# Minibinder designs against a Trichococcus DNA topoisomerase

The target was a DNA topoisomerase from Trichococcus, or possibly one domain of it.

Target sequence: MSDTFFQEKTREQVLEWLRVKYDKGFRYVVRDCVNDTWLVIYSMKPKRYMDDGCWGYRERDFDNIESMPAEIIRNSDMHEISWNNRSPTDLEKLLKIGVK

Starting binder: QELFKLLIEAANKIADDLEIQENKKDNSLQIKGKDKGKPVYIITVKIDGDVISLEGIANKEYVSEVGEIMIALKKVIFKFYDSQ

Predicted starting complex, target first:
């Protein structure tokens, strides 16, 4: 049985997916330095780790047991989501939630 | 599946005392961390269509180790599918 092959998602497909995931509690989308053909979403604000070349969670402020979900899809052409952004991209702003 | 073998190998390079469970029906991999026999964190990887899901569940004491593992797993996933 062959391994799963992932299709490149269009901008429109990415936006549709992000809206579904926003409704399920995801809030941030990023692109890592080590790989720019994938998007990763997180529920809480990830930190950018320069030594690793990617975003993630290594330090958390919470004292309780925490769920740290992430989801990954293939997309290469939404360049506004970039490693060079100082902050992860906020889904509310990207999807224009609560605006008009 | 071949990706899951690579994920298990990556996790084992970072942490000792891991309990691994693969669920073929769900196409998922569960990695449990133990400390002196007690379960202290869980990492789940699931492939569902064109989406790969990762989830780490840990308290503050193990967040750094779980975070390091999840970063390593993400890198393995990227490398695996970029070679396709």
């Amino acid at each position: 049985m062959s391994d799963t092959f992932f299709q490149e998602k269009t901008r429109e497909q990415v936006l549709e997916w992000l809206r579904v995931k926003y409704d399920k509690g995801f809030r941030y989308v990023v692109r890592d330095c080590v790989n720019d053909t994938w998007l990763v979403i997180y529920s809480m604000k990830p930190k950018r780790y320069m030594d690793d070349g990617c975003w993630g969670y290594r330090e958390r402020d919470f004292d309780n047991i925490e769920s740290m979900p992430a989801e990954i899809i293939r997309n290469s052409d939404m360049h506004e989501i970039s490693w060079n952004n100082r902050s992860p991209t906020d889904l509310e702003k990207l999807l224009k939630i609560g605006v008009k | 599946q071949e990706l899951f073998k690579l994920l298990i190998e990556a996790a084992n390079k970072i942490a000792d005392d891991l309990e691994i469970q693969e669920n073929k029906k769900d196409n998922s991999l569960q990695i449990k961390g133990k400390d002196k026999g007690k379960p202290v964190y869980i990492i789940t990887v699931k492939i569902d269509g064109d989406v790969i899901s990762l989830e780490g569940i840990a308290n503050k004491e193990y967040v750094s180790e779980v975070g390091e593992i999840m970063i390593a797993l993400k890198k393995v996933i990227f490398k695996f599918y970029d070679s396709q």

All structures and effects on binding were predicted by computation, and none was measured.

## 1. p.Val63Trp and p.Lys75Val

This pair appeared, in the prediction, to leave binding about unchanged, and the starting binder remained the parent. Both positions lay in the binder's second helix. Val63 had touched target Arg60, whereas tryptophan met Met68. Valine at 75 lost lysine's salt bridge and backbone hydrogen bond to target Asp52. Either that loss cost little or new packing offset it.

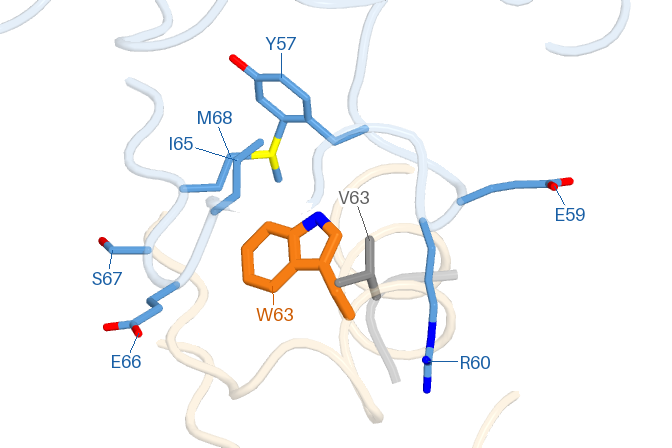
p.Val63Trp near target Arg60 and Met68, with the old side chain gray, the new one orange and target residues blue. Dashes in these pictures mark polar contacts in a single prediction; only those that persist from model to model count as bonds in the text.

## 2. p.Ser53Pro and p.Ile57Met

Carrying these substitutions, the binder was predicted to bind worse than the parent, which was kept. Both fell in the fourth strand, which paired with the target backbone. Proline touched target Glu71, which serine had only grazed, and methionine met Ile65 instead of Ser67. Binder Asp50 and Leu54 lost packing against target Lys9 and Ile72, respectively. Proline suits strands poorly and may have disturbed this one.

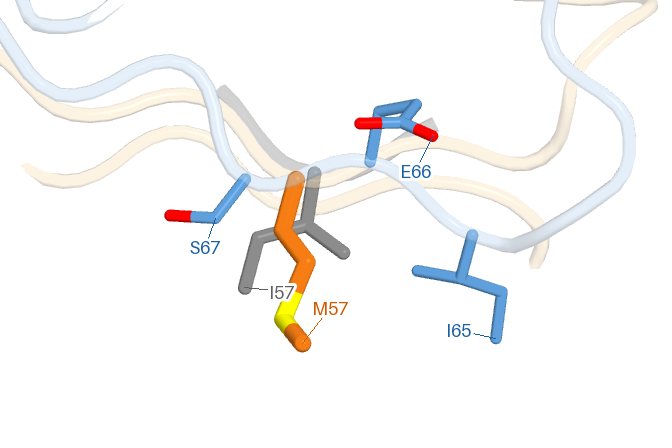
p.Ile57Met beside target Ile65, Glu66 and Ser67.

## 3. p.Asp50Val and p.Val63Trp

Judged against the parent, these substitutions diminished predicted binding and were dropped. Asp50, in the loop before the fourth strand, traded its salt bridge with target Lys9 for valine packing on Phe5, and binder Ile52 lost target Phe6. Trp63 spread across target Tyr57, Glu59, Arg60 and Met68. Since design 1 had accommodated tryptophan, the missing charge was the likelier cause.

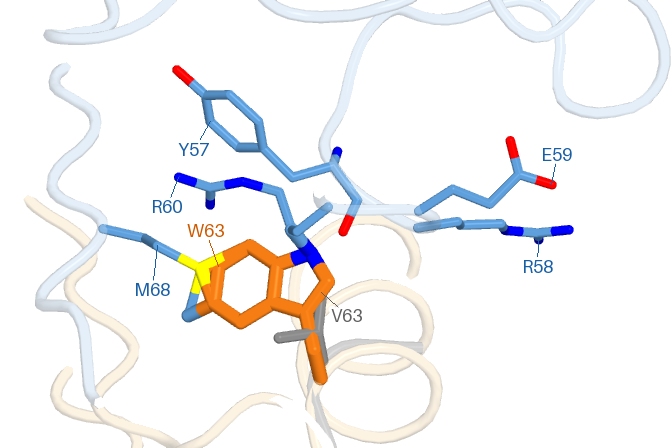
p.Val63Trp among target Tyr57, Glu59, Arg60 and Met68.

## 4. p.Val51Trp, p.Ile52Met and p.Gln84Val

The computed consequence for complex formation was a loss, so the parent stood. In the fourth strand, Trp51 kept target Trp17, reached Lys21 and hydrogen-bonded to Glu71, but gave up Ile73. Met52 retained the backbone bond to target Ile72 while leaving Phe6 and Trp38 for Phe5. Terminal position 84 made no lasting contact.

Binder Gly49 and Asp50 gained hydrogen bonds to target Phe5 and Thr4, respectively, but the Lys9 salt bridge broke. The longer side chains may have rearranged a patch better fitted by compact, branched ones.

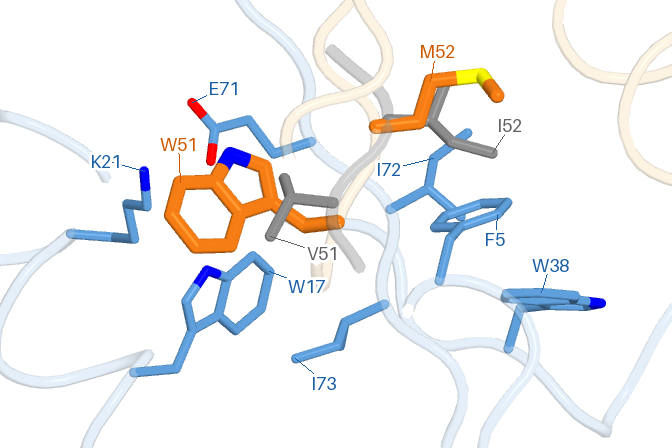
p.Val51Trp and p.Ile52Met with target Phe5, Trp17, Lys21, Trp38 and Glu71.

## 5. p.Ser53Gly, p.Ala58Glu and p.Gln84Val

These substitutions appeared to impair modelled binding and were not retained. Gly53, like serine, only skimmed target Ala70 and Glu71, and Val84 stayed clear. At the end of the fourth strand, Glu58 kept its backbone bond to target Glu66 and added packing on Met68, while binder Val51 lost target Trp17. Glycine may have loosened the strand, or the new carboxylate may have been unwelcome near Glu66.

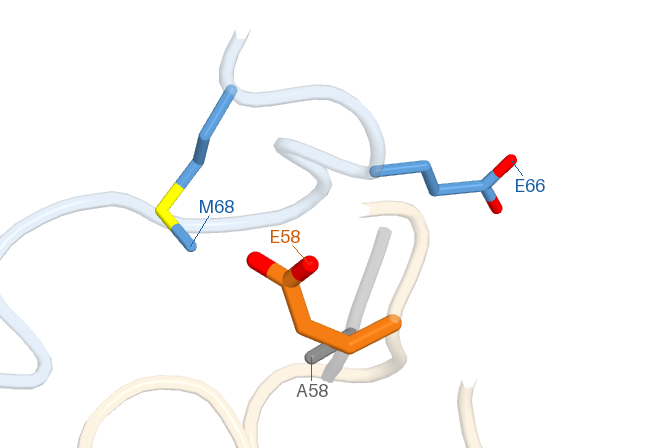
p.Ala58Glu beside target Glu66 and Met68.

## 6. p.Ser53Thr, p.Gly67Val and p.Tyr81Glu

With these substitutions, the binder was expected to bind much like the parent, which stayed. Thr53, well suited to a strand, packed on target Glu71. In the second helix, Val67 reached target Tyr57 and Glu59 where glycine had made little contact, and Glu81 still lay against Phe6 and Trp38. Peripheral contacts were added, but packing on target Trp17, Arg58 and Ile72 was reduced. Gains and losses may have cancelled.

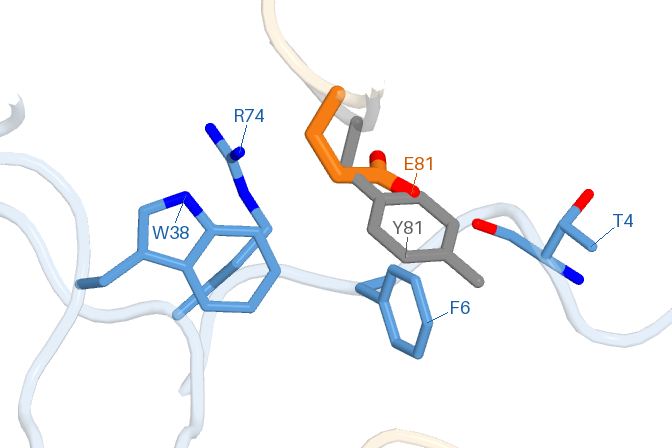
p.Tyr81Glu near target Thr4, Phe6, Trp38 and Arg74.

## 7. p.Asp50Glu, p.Ile52Phe and p.Ile71Val

Relative to the parent, this combination sharply diminished predicted binding and was discarded. Glu50 preserved the salt bridge to target Lys9 and added Phe6 and Gln7. Phe52 kept isoleucine's contacts and added packing on target Ile72. In the second helix, Ile71 had covered target Tyr49, Asp52, Cys54, Gly56 and Arg58, but valine reached only Cys54. That vacated surface was the most visible explanation, although crowding by phenylalanine could also have contributed.

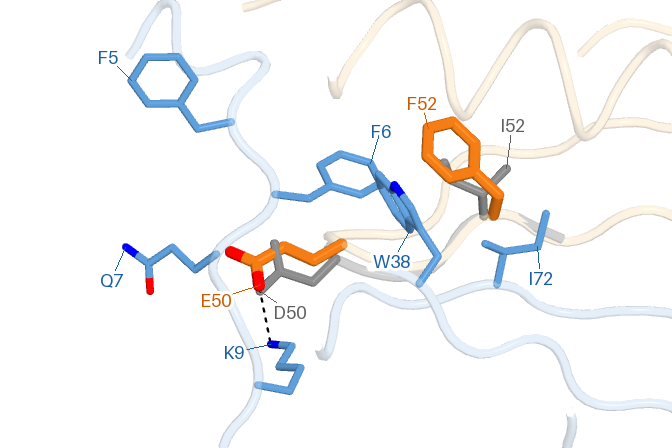
p.Asp50Glu and p.Ile52Phe with target Phe6, Gln7, Lys9, Trp38 and Ile72.

## 8. p.Gln1Met and p.Ala58Val

The computed consequence for complex formation was a gain, and this design became the parent. Position 1 made no stable contact before or after. Val58 kept the backbone bond to target Glu66 and added packing on Met68, while binder Ile57 lost target Ser67. Valine favors strands and, unlike the glutamate of design 5, reached Met68 without a charge. It was a plausible contributor, but was not tested alone.

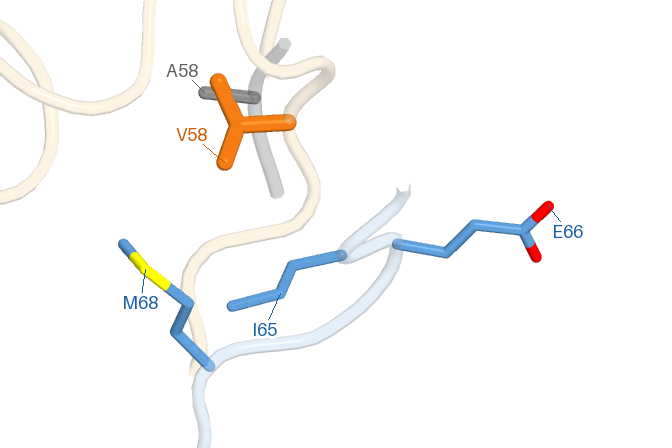
p.Ala58Val beside target Ile65, Glu66 and Met68.

## 9. p.Ile20Ala and p.Val58Ala

This pair appeared to have little effect on predicted binding, so the parent kept Ile20 and Val58. Position 20, in the first strand, lay away from the target. Restoring Ala58 removed the packing on target Met68 but preserved the backbone bond, and binder Ile71 lost target Asp52. The absence of a clear penalty weakened the case that valine alone explained design 8.

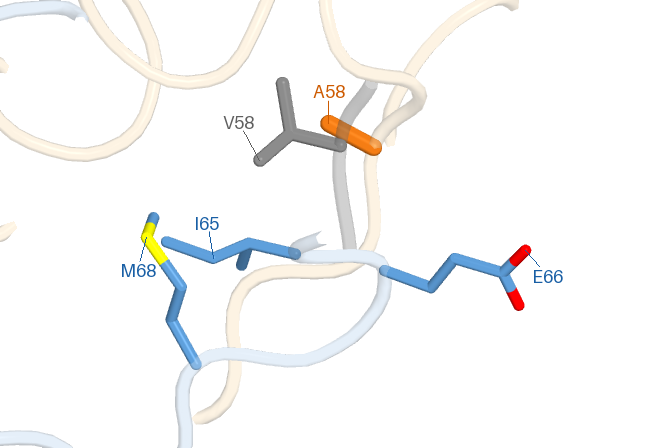
p.Val58Ala beside target Ile65, Glu66 and Met68.

## 10. p.Glu55Arg, p.Val66Phe and p.Tyr81Phe

Carrying these substitutions, the binder was computed to bind worse than the parent, and they were dropped. In the fourth strand, Glu55 had hydrogen-bonded to target Ser67 and packed on Pro69, while arginine only brushed the surface. In the second helix, Phe66 still touched target Met68, but binder Met70 no longer did, perhaps displaced by the ring. Phe81 kept target Phe6 and Trp38 and added Thr4. Binder Asp50 also lost a hydrogen bond to the backbone of target Gln7, leaving several possible causes.

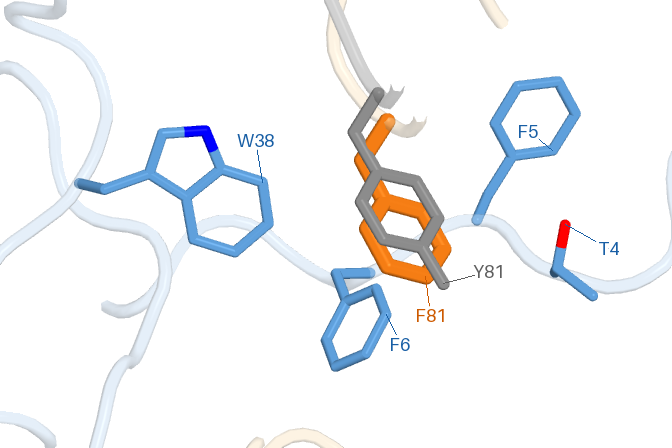
p.Tyr81Phe near target Thr4, Phe5, Phe6 and Trp38.

## 11. p.Val63Arg and p.Lys74Val

Judged against the parent, these substitutions greatly diminished modelled binding and were not carried forward. Arg63 hydrogen-bonded to the backbone of target Phe62 and Asp63 but lost valine's packing on Met68. Lys74, in the second helix, had formed a salt bridge with target Asp32, hydrogen-bonded to Tyr42 and the Trp55 backbone, and packed on Val40 and Cys54. Valine touched only Ile72. Removing a side chain that served both polar and nonpolar partners probably accounted for much of the decline.

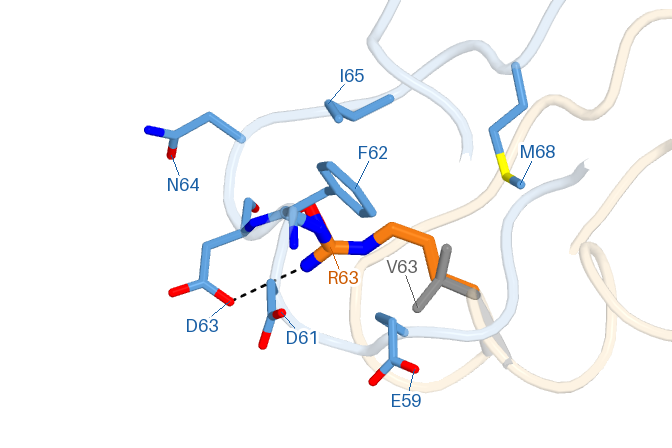
p.Val63Arg near target Phe62, Asp63 and Met68.

## 12. p.Leu18Val, p.Glu55Leu and p.Phe78Tyr

The computed consequence for complex formation was negligible, and the parent stood. Position 18, in the first strand, had no lasting target contact. Leu55 kept target Pro69 but could not hydrogen-bond to Ser67. In the second helix, Tyr78 retained phenylalanine's packing on target Asp32, Asn35 and Trp38, added Val34 and hydrogen-bonded to Asp32. It lost Ile72, which binder Lys74 picked up. One hydrogen bond may simply have replaced another.

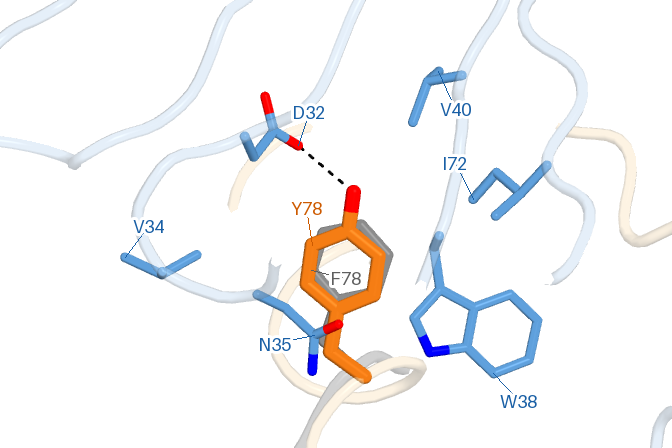
p.Phe78Tyr with target Asp32, Val34, Asn35, Trp38 and Ile72.

## 13. p.Ile52Val and p.Phe78Tyr

This pair appeared to make little difference to predicted binding and was not adopted. Val52 preserved packing on target Phe6 and the backbone bond to Ile72, suggesting that a smaller branched residue sufficed. Tyr78 again bonded to target Asp32. Binder Ile71 lost target Tyr49, and binder Lys75 lost its salt bridge with target Asp52, without an evident net cost.

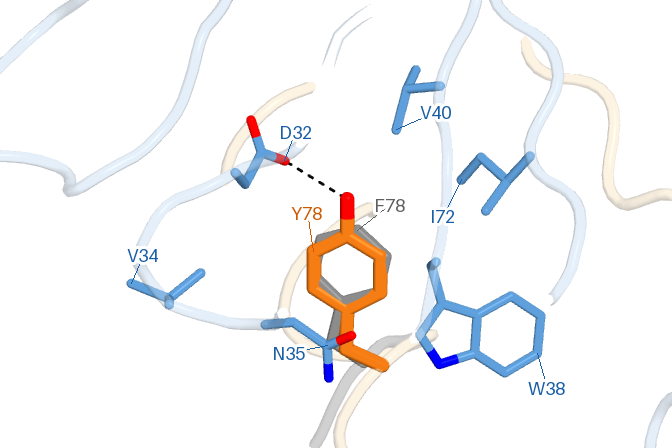
p.Phe78Tyr near target Asp32, Val34, Trp38 and Val40.

## 14. p.Glu55Leu and p.Phe78Tyr

With this pair, the binder was expected to bind like the parent, which was retained. Leu55 again gave up the bond to target Ser67, and Tyr78 gained one to Asp32. Binder Val58 added packing on target Phe62 and Glu66, while Leu54 lost target Ile72. Agreement with design 12 suggested that p.Leu18Val had mattered little.

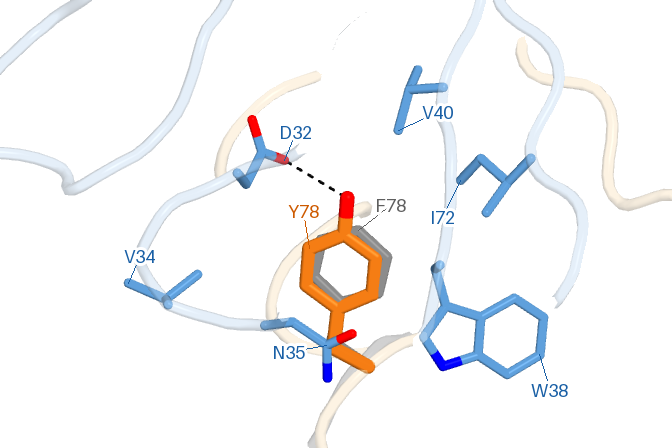
p.Phe78Tyr beside target Asp32, Asn35 and Trp38.

## 15. p.Ser64Ala, p.Gly67Ile and p.Phe78Tyr

Compared with the parent, these second-helix substitutions improved predicted binding, and all were carried into a new parent. Ala64 exchanged serine's hydrogen bond to the backbone of target Arg58 for packing on Glu59. Gly67 had scarcely reached the target, whereas isoleucine packed on Tyr49, Tyr57, Arg58, Glu59 and Met68. Binder Ile71 lost target Arg58, and Tyr78 repeated its earlier contacts.

Tyr78 had appeared only in neutral designs, which pointed toward positions 64 and 67. Isoleucine probably filled space that glycine left empty and the valine of design 6 only partly occupied. Alanine may also have favored the helix.

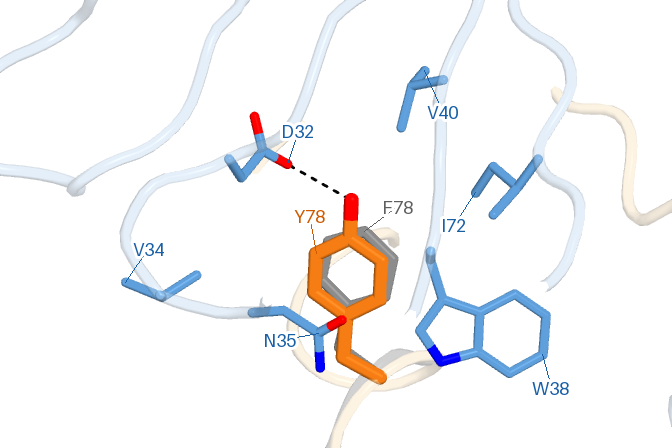
p.Phe78Tyr among target Asp32, Val34, Asn35, Trp38, Val40 and Ile72.

## 16. p.Ile52Pro, p.Ile57Ala and p.Lys60Ile

The computed consequence for complex formation was a large loss, so the parent was kept. Pro52, lacking an amide hydrogen, lost the backbone bond to target Ile72 and left Phe6 and Trp38, packing on Phe5 and Ile72 instead. Position 57 made little contact either way. In the following loop, Ile60 kept target Phe62 and Asp63 but lost lysine's backbone bond to Asn64. Binder Ile47, Asp50 and Val51 also shed contacts. The strand pairing had probably frayed at both ends.

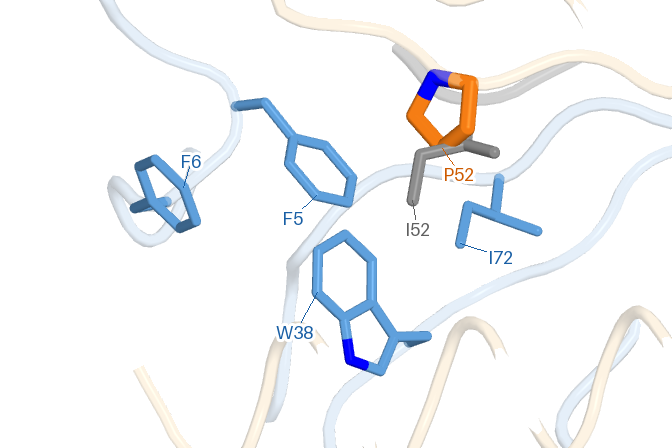
p.Ile52Pro with target Phe5, Phe6, Trp38 and Ile72.

## The final binder and what the predictions favored

Design 15 was the best overall, with a confidently modelled interface and better predicted binding than the start. It carried p.Gln1Met, p.Ala58Val, p.Ser64Ala, p.Gly67Ile and p.Phe78Tyr.

Final binder: MELFKLLIEAANKIADDLEIQENKKDNSLQIKGKDKGKPVYIITVKIDGDVISLEGIVNKEYVAEVIEIMIALKKVIYKFYDSQ

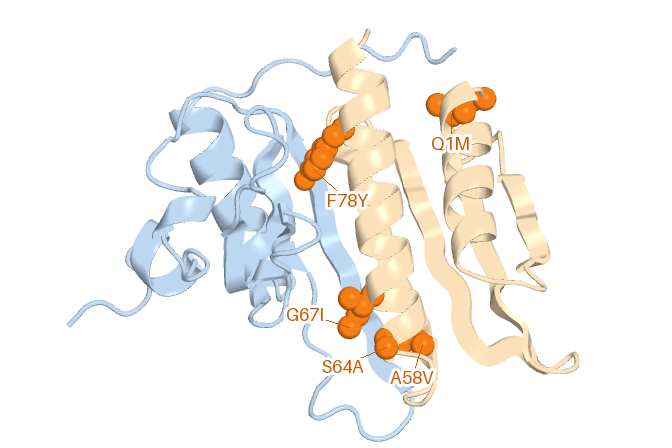
The final complex, with the target pale blue, the binder pale orange and the side chains that differ from the start as orange spheres.

Because substitutions always came in groups, preferences at single positions remained inferences. The predictions favored an intact fourth strand, with binder positions 52, 54, 56 and 58 bonded to the backbone of target Ile72, Ala70, Met68 and Glu66. Compact, branched hydrophobic residues suited binder positions 51 and 52, facing target Trp17 and Phe6. An acid at 50 complemented target Lys9, and a small uncharged residue suited 58.

In the second helix, the predictions favored isoleucine at 67 and 71 against the surface around target Tyr49, with alanine at 64. Lys74 supplied the reach and charge to engage target Asp32 and Tyr42. Either phenylalanine or tyrosine served at 78, against target Trp38, while binder positions 75 and 81 seemed more permissive.

The changes to avoid were those seen in designs with weaker predicted binding, chiefly proline at 52 or 53, glycine at 53, bulkier residues at 51 and 52, loss of the acid at 50, and shortening of Ile71 or Lys74.